User: A phenylalanine on one strand stands out at this site on the target, a bacterial plasmid stabilization protein of the RelE/ParE family. How do mutations in a nanobody change the fit?

Target: MKQVVFHPLAEKELIDAAIYYEGQEPDLGEKYLAEVGQAVSFIAQYPEAGFIVRGSLRRLTLPKFPYYLLYRVLGNAQIRVLAVAHHKRRPKYWVDRE

Starting nanobody: QVQLVESGGSLVQPGGSLRLSCAASGRTLSIYFMGWFRQAPGKEREFVAAIDWIDPSTNYADSAKGRFTLSRDNTKNTVYLQMNSLKPDDTAVYYCAADDLTDLGDDYDFLPYWGQGTQVTVSS

Structure prediction before any mutation:
């Protein structure tokens, strides 16, 4: 099972969205985090299932929230989540992240 | 609820071809991800191919690229996996799996719907 590590800016995006959703409804932020957690477990188990965006970059769209995980498989042991991106964010705003 | 039924698995010779189908039945309002996975004896299940229903694109594991083609029939809620140039290493039970968008409960499992599998055997 591969280790999943978040880029600091992706972690900030995740936390900011969870706070936003919890402010909209009780427990909605928790539901959002749960769905992200399930998606993270999925890419740890099936790293190739994410759809190729460019080169080694892959995306996996969340079904119940308007976000996608952008990630890269690094070597044989690690996956780096580069963004937790809202569908309406500027395309490729994450392009400089490693 | 969505139910997935795979069909088309068979015994074939190396170099042969098969077409697998996965029919979704029941309510399929918001299928988001639909794809194929396989499990060979004594191995962990692995990804084969998938289609994104919302942002239409197809994705293939390296082991499938160039040999397998995934397609869908929008009128039948069915996906097909065309498998060409089959090798003994492709022997496995092939599972269809799907994720849907639903407001109906507290189901936060990613990819909650799986079929029962169809056996593909490639041997001379």
């Amino acid at each position: 099972m591969k280790q999943v590590v978040f880029h600091p800016l992706a972690e900030k995006e995740l936390i900011d969205a969870a706070i936003y959703y919890e402010g909209q409804e009780p427990d909605l932020g928790e539901k959002y985090l749960a769905e992200v957690g399930q998606a993270v477990s999925f890419i740890a188990q099936y790293p190739e299932a994410g759809f190729i965006v460019r080169g080694s970059l892959r995306r996996l769209t969340l079904p119940k929230f308007p976000y996608y995980l952008l990630y890269r498989v690094l070597g044989n042991a690690q996956i780096r989540v580069l963004a937790v991106a809202h569908h309406k964010r500027r395309p490729k705003y994450w392009v400089d992240r490693e | 609820q969505v139910q997935l039924v795979e069909s088309g698995g068979s015994l074939v010779q190396p170099g042969g071809s098969l077409r697998l189908s996965c029919a979704a039945s029941g309510r399929t309002l918001s299928i988001y991800f639909m794809g194929w996975f396989r499990q060979a004896p004594g191995k962990e299940r692995e990804f084969v191919a998938a289609i994104d229903w919302i942002d239409p694109s197809t994705n293939y594991a390296d082991s499938a690229k160039g040999r397998f083609t995934l397609s869908r029939d929008n009128t039948k809620n069915t996906v097909y996996l065309q498998m060409n140039s089959l090798k003994p290493d492709d022997t496995a039970v092939y599972y269809c799996a799907a994720d849907d968008l639903t407001d109906l409960g507290d189901d936060y499992d990613f990819l909650p719907y799986w079929g029962q599998g169809t056996q593909v055997t490639v041997s001379s």

Expert: The structures and outcomes here are computed, so experiments might disagree. That phenylalanine is the target's F51. Numbering is sequential along each chain, with no antibody scheme. Mutated residues are always the binder's, and the partners they touch are the target's.

User: Y32 lies against T61 and P63, N59 hydrogen-bonds to the E48–G50 backbone, and F110 and L111 both touch F42. Does Y32Q+N59Q+F110T+L111I bind less well than the starting design?

Expert: Yes, far less well, by prediction. No reliable pose emerges, and the four mutations cannot be judged separately.

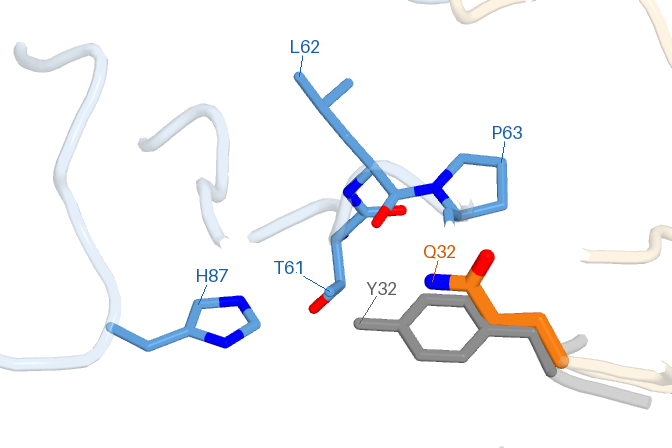
Y32Q overlaid on the earlier pose near T61 and P63, with the old side chain gray, the new one orange and target residues blue. These views use one predicted model apiece and draw its polar contacts as dashes; the text goes by what most predictions agree on, which may be fewer bonds.

User: S57 hydrogen-bonds to the target's R59, L101 rests on P63, and T102 grazes K64. Would S57K+L101V+T102V be a stronger or weaker candidate?

Expert: Much weaker, the model suggests. Its placement is uncertain, though lysine beside the target's arginine could bring repulsion.

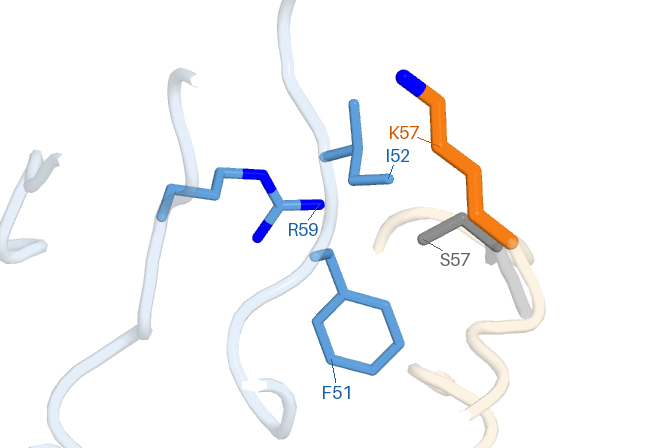
S57K near the target's F51 and R59.

User: N59 also touches F51, D109 brushes Q38, and F110 sits among Q38, A39, F42, L60 and P63. True or false: N59W+D109F+F110D would favor binding.

Expert: False; it is predicted to disfavor binding heavily, with no dependable pose. One possible cost is putting a charge into a largely nonpolar pocket.

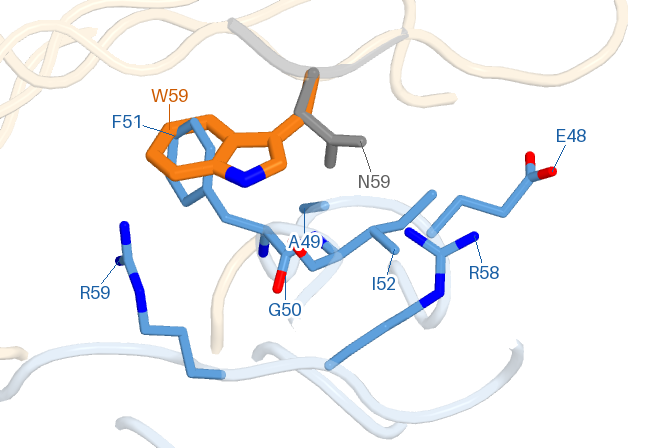
N59W overlaid on the earlier pose by the target's E48–F51.

User: F33 leans on the target's F51, the binder's I51 just reaches it, and F110 occupies that pocket. How should F33A+I51L+F110L rank against the running best?

Expert: Far below it in predicted binding. The pose is unresolved, but losing two aromatic rings plausibly leaves nonpolar surface uncovered.

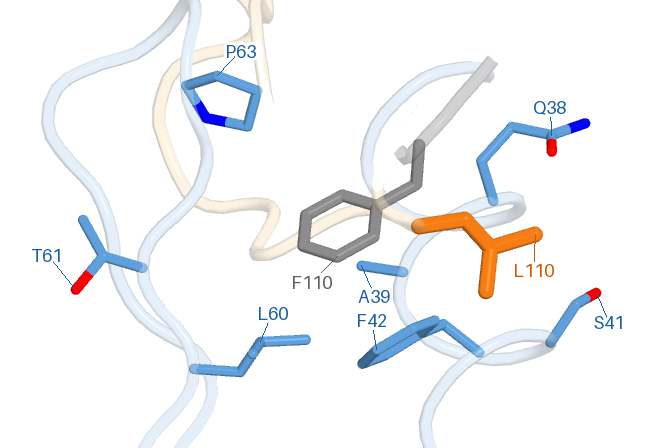
F110L overlaid on the earlier pose among A39, F42 and L60.

User: Weaker or stronger: N59L alone, replacing the CDR2 asparagine that bonds to the target's backbone?

Expert: Much weaker in the prediction, which finds no convincing complex. Leucine is similar in size but cannot make those hydrogen bonds, which likely explains the loss.

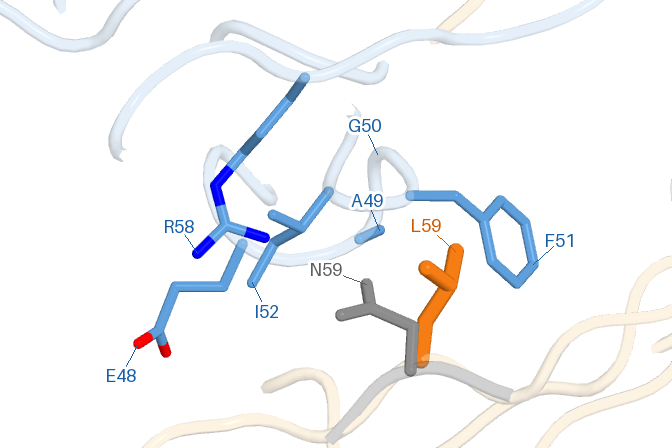
N59L overlaid on the earlier pose by E48, A49 and G50.

User: D52, in CDR2, touches F51 and forms a salt bridge with R59. Tell me whether D52F affects binding.

Expert: It seems to: predicted binding weakens sharply, and no pose is trustworthy. A bulky, neutral ring presumably cannot replace the arginine's acidic partner.

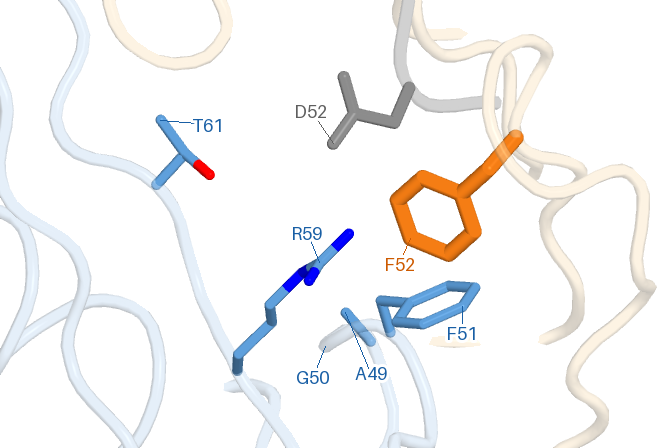
D52F near the target's F51, R59 and T61.

User: Y32 meets T61 and P63, T102 skims K64, and L111 touches F42. Does Y32F+T102I+L111F bind less well than the running best?

Expert: Yes, it is expected to bind far less well. With no settled pose, the cause stays open.

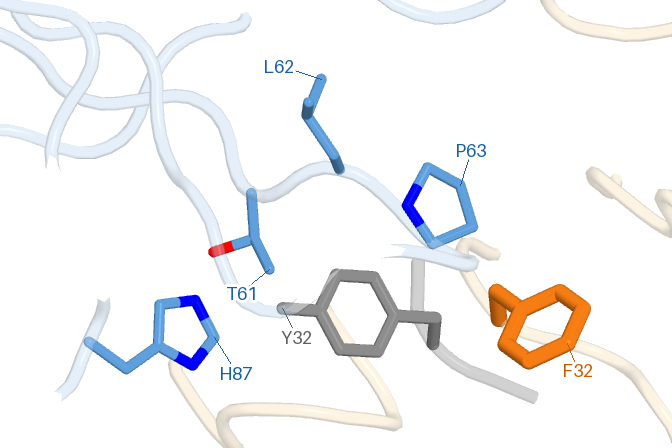
Y32F near the target's T61 and P63.

User: F33, in CDR1, lies against F51. Would F33Y be a stronger or weaker candidate?

Expert: Neither; it is predicted to be about equivalent, so the starting design stays. Tyrosine keeps the ring contact, and its hydroxyl has no evident partner. Other contacts shift, including a new salt bridge from the binder's D106 to K31, without net benefit.

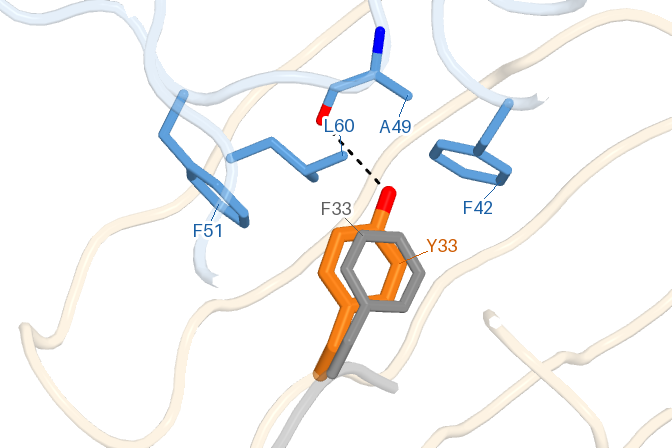
F33Y near the target's F42, A49 and F51.

User: Y32 rests on T61 and P63, the binder's I51 grazes F51, and Y108 contacts K31 and A34. True or false: Y32A+I51G+Y108R would favor binding.

Expert: True, and strongly so in the prediction; this becomes the running best. A32 only brushes P63, G51 still grazes F51, and R108 makes a backbone hydrogen bond to Q38. The binder's F33 now reaches F42, while D52 and I54 gain contact with T61. Trimming bulk may let the loops settle differently, though no single mutation can take credit.

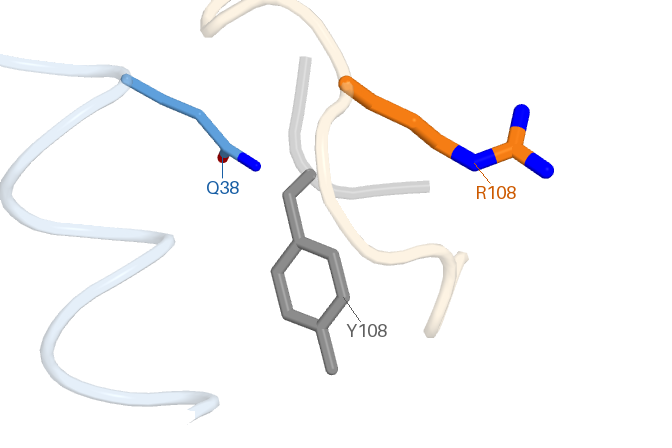
Y108R near the target's Q38, with the old binder overlaid on the new pose.

User: The binder's N59 still bonds to the E48–G50 backbone. How should N59V rank against the new running best?

Expert: Far below it, according to the model, which cannot place it reliably. Like leucine, valine lacks the amide those bonds probably need.

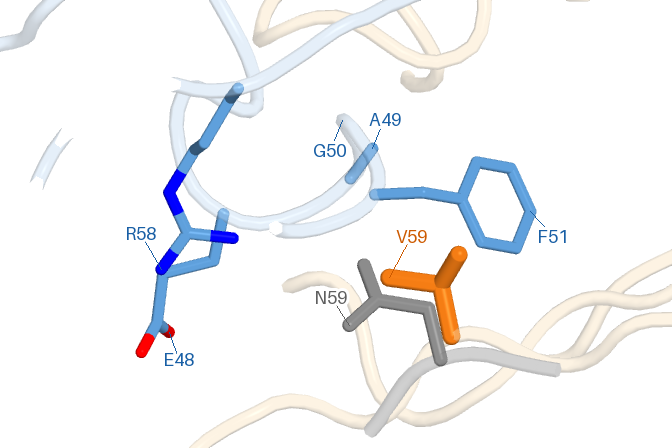
N59V overlaid on the earlier pose by E48, A49 and G50.

User: D52 now touches F51 and hydrogen-bonds to T61. Weaker or stronger: D52N?

Expert: Far weaker as computed, with no clear pose. Asparagine preserves the size, so the negative charge near the target's R59 probably matters.

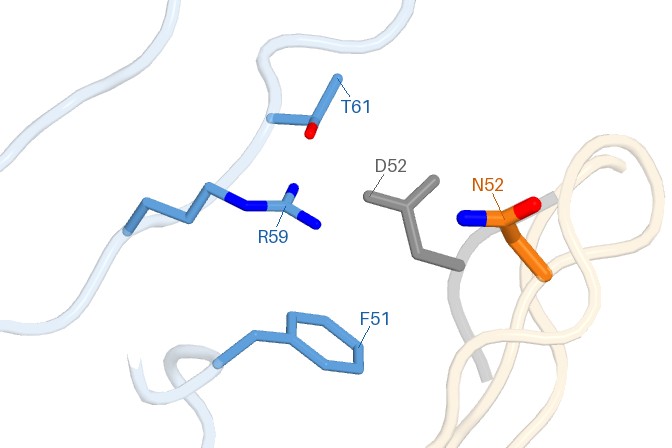
D52N overlaid on the earlier pose by the target's F51, R59 and T61.

User: S57 bonds to R59 and R108 to Q38, G105 has no lasting contact, and F110 fills its pocket. Tell me whether S57I+G105N+R108F+F110Y affects binding.

Expert: It seems to: predicted binding drops steeply. Y110 keeps the pocket contacts and bonds to T61's backbone, but I57 and F108 lose their hydrogen bonds, and the binder's I54 leaves T61 and P63. Those losses may outweigh the gain.

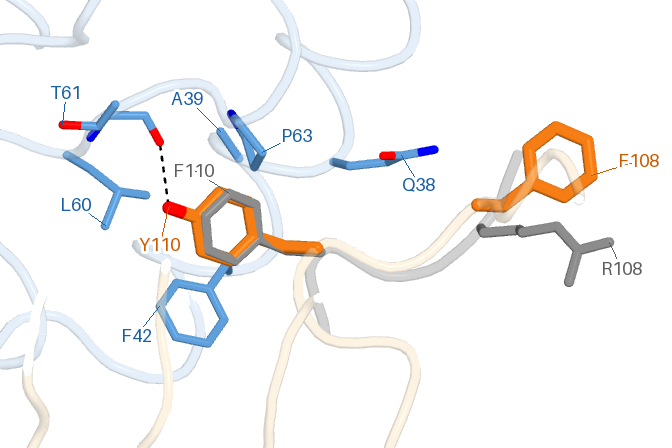
F110Y and R108F near the target's Q38, F42 and T61.

User: F33 contacts F42, F51 and L60, I54 contacts T61 and P63, S57 bonds to R59, and L104 skims K64. Does F33Y+I54T+S57R+L104R bind less well?

Expert: Yes, much less well, by prediction. Y33 bonds to A49's backbone, but T54 and R104 make no lasting contact, and the binder's R57 sits near the target's R59. Repulsion and lost packing are plausible causes.

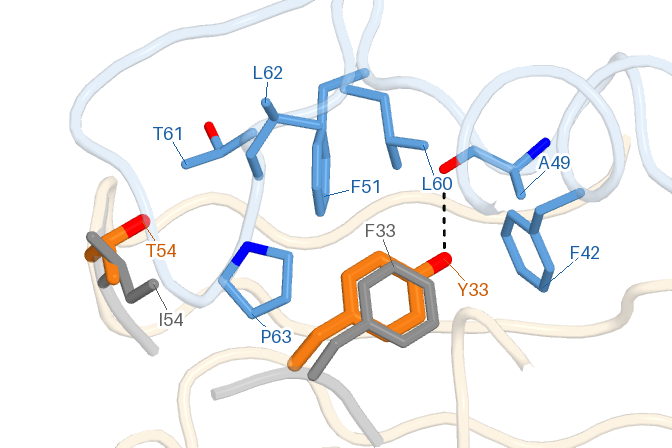
F33Y and I54T near the target's A49, F51 and T61.

User: Would F33Y alone, at the ring touching F42, F51 and L60, now be a stronger or weaker candidate?

Expert: Stronger, the prediction suggests, and it becomes the running best. Y33 keeps all three contacts and adds a hydrogen bond to A49's backbone. The same mutation is neutral in the starting design, so the intervening changes probably position the hydroxyl to be useful.

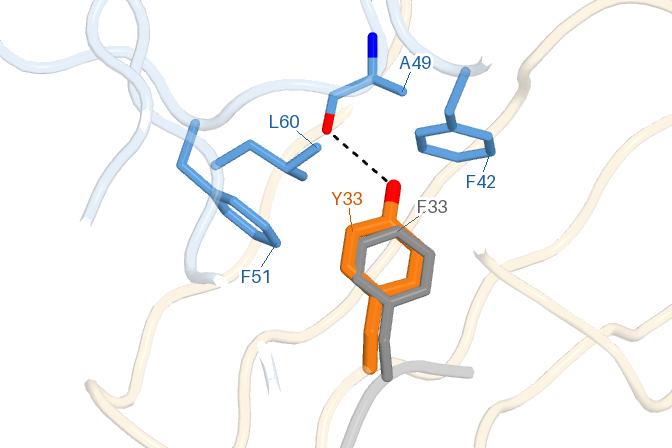
F33Y among the target's F42, A49, F51 and L60.

User: Y33 holds those contacts, D52 meets F51, R59 and T61, and F110 sits against F42 and L60. True or false: Y33S+D52L+F110I would favor binding.

Expert: False; predicted binding suffers badly, and no credible pose remains. Two rings and an acid go together, and any of those losses could contribute.

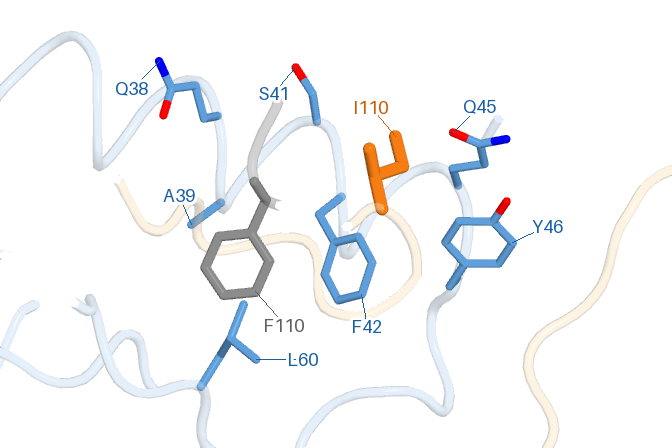
F110I overlaid on the earlier pose among A39, F42 and L60.

User: How should N59Q, lengthening the side chain that bonds to the E48–G50 backbone, rank against the running best?

Expert: Far below it in the model, with its placement undetermined. Glutamine keeps the amide, so the bonds apparently need asparagine's shorter reach too.

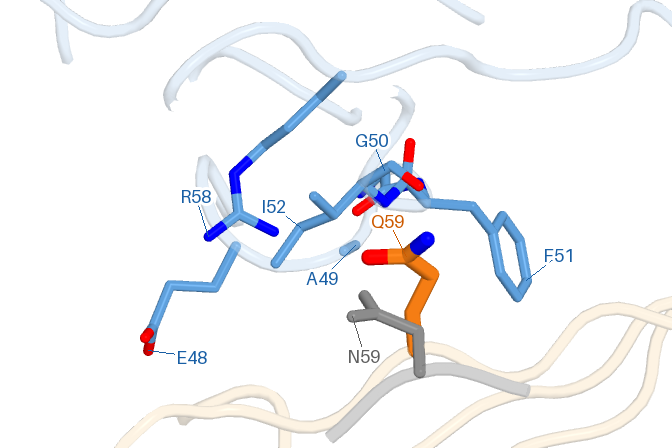
N59Q overlaid on the earlier pose by E48, A49 and G50.

User: D52 pairs with R59 and bonds to T61, P56 has no lasting contact, D99 grazes P63, and D109 grazes Q38. Weaker or stronger: D52E+P56E+D99N+D109G?

Expert: Stronger, as predicted, and all four are carried forward. E52 preserves the aspartate's contacts, consistent with a need for an acid here. The other three touch little or nothing, and the binder's I54 loses its packing, so the contacts don't explain the gain.

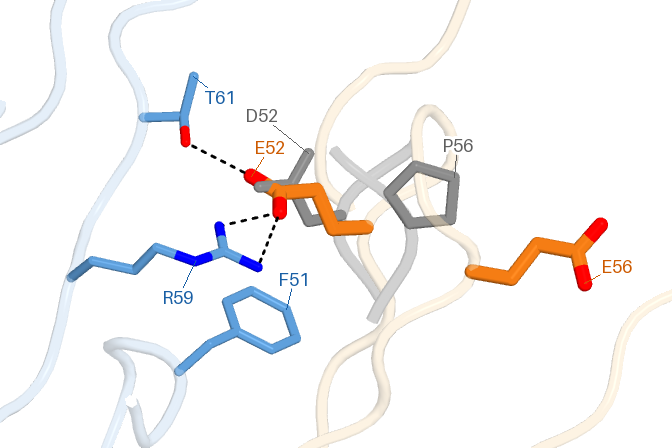
D52E and P56E, with the target's F51, R59 and T61.

User: The binder's A50, D100 and D107 lightly touch F51, K64 and Q38, respectively. Tell me whether A50N+D100Y+D107Y affects binding.

Expert: It seems to: predicted binding weakens. N50 touches F51 and bonds to A49's backbone, Y107 rests on K64, and Y100 makes only glancing contact. The binder's Y33 loses its hold on A49, F51 and L60, perhaps because N50 crowds it out.

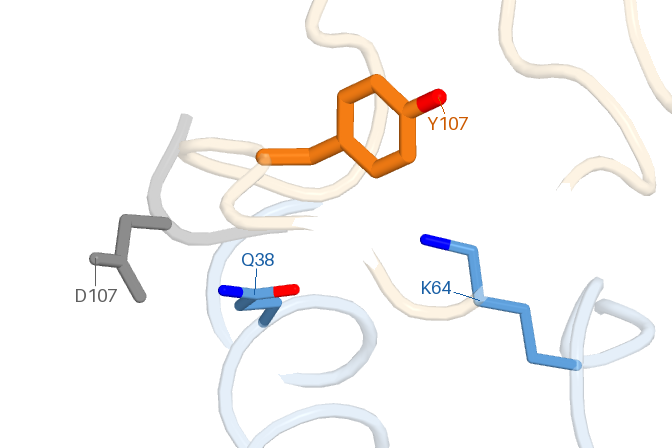
D107Y near the target's Q38 and K64.

User: F110, in CDR3, contacts A39, F42, L60 and P63. Does F110S bind less well than the running best?

Expert: Yes, far less well in the prediction. Serine bonds to the Q38 and A39 backbone and still touches F42, but no longer reaches L60 or P63, and the binder's Y33 also loses L60. The hydrogen bonds apparently cannot make up for an emptied pocket.

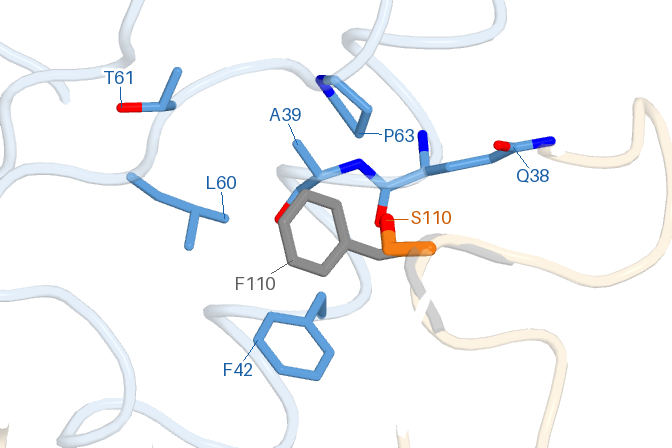
F110S among the target's Q38, A39, F42 and L60.

User: Which design is best overall, and what does this target want?

Expert: The best carries Y32A+F33Y+I51G+D52E+P56E+D99N+Y108R+D109G. Its predicted binding is far better than the starting design's, and its modelled interface is confident.

Final nanobody: QVQLVESGGSLVQPGGSLRLSCAASGRTLSIAYMGWFRQAPGKEREFVAAGEWIDESTNYADSAKGRFTLSRDNTKNTVYLQMNSLKPDDTAVYYCAANDLTDLGDDRGFLPYWGQGTQVTVSS

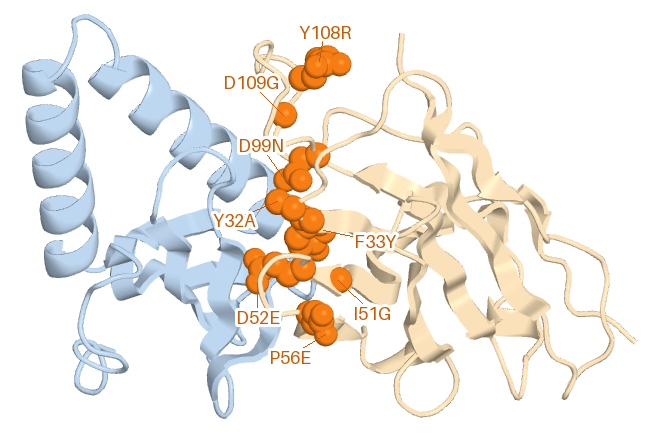
The final complex, target pale blue and binder pale orange, with side chains that differ from the start as orange spheres.

The predictions favor two aromatic anchors on the binder: F110 against the target's A39, F42, L60 and P63, and Y33 across F42, F51 and L60, bonding to A49 where the surrounding loops allow. They favor asparagine at binder position 59 for the target's E48–G50 backbone, and an acid at binder position 52 for the target's R59 and T61. The framework's F37 and F47 also cover the target's Y46, though neither is varied here.

The predictions argue against replacing N59 even with glutamine, neutralizing position 52, or shrinking F110. Less firmly, since the evidence comes from combined mutations, they discourage a positive charge at binder position 57 and any crowding of Y33.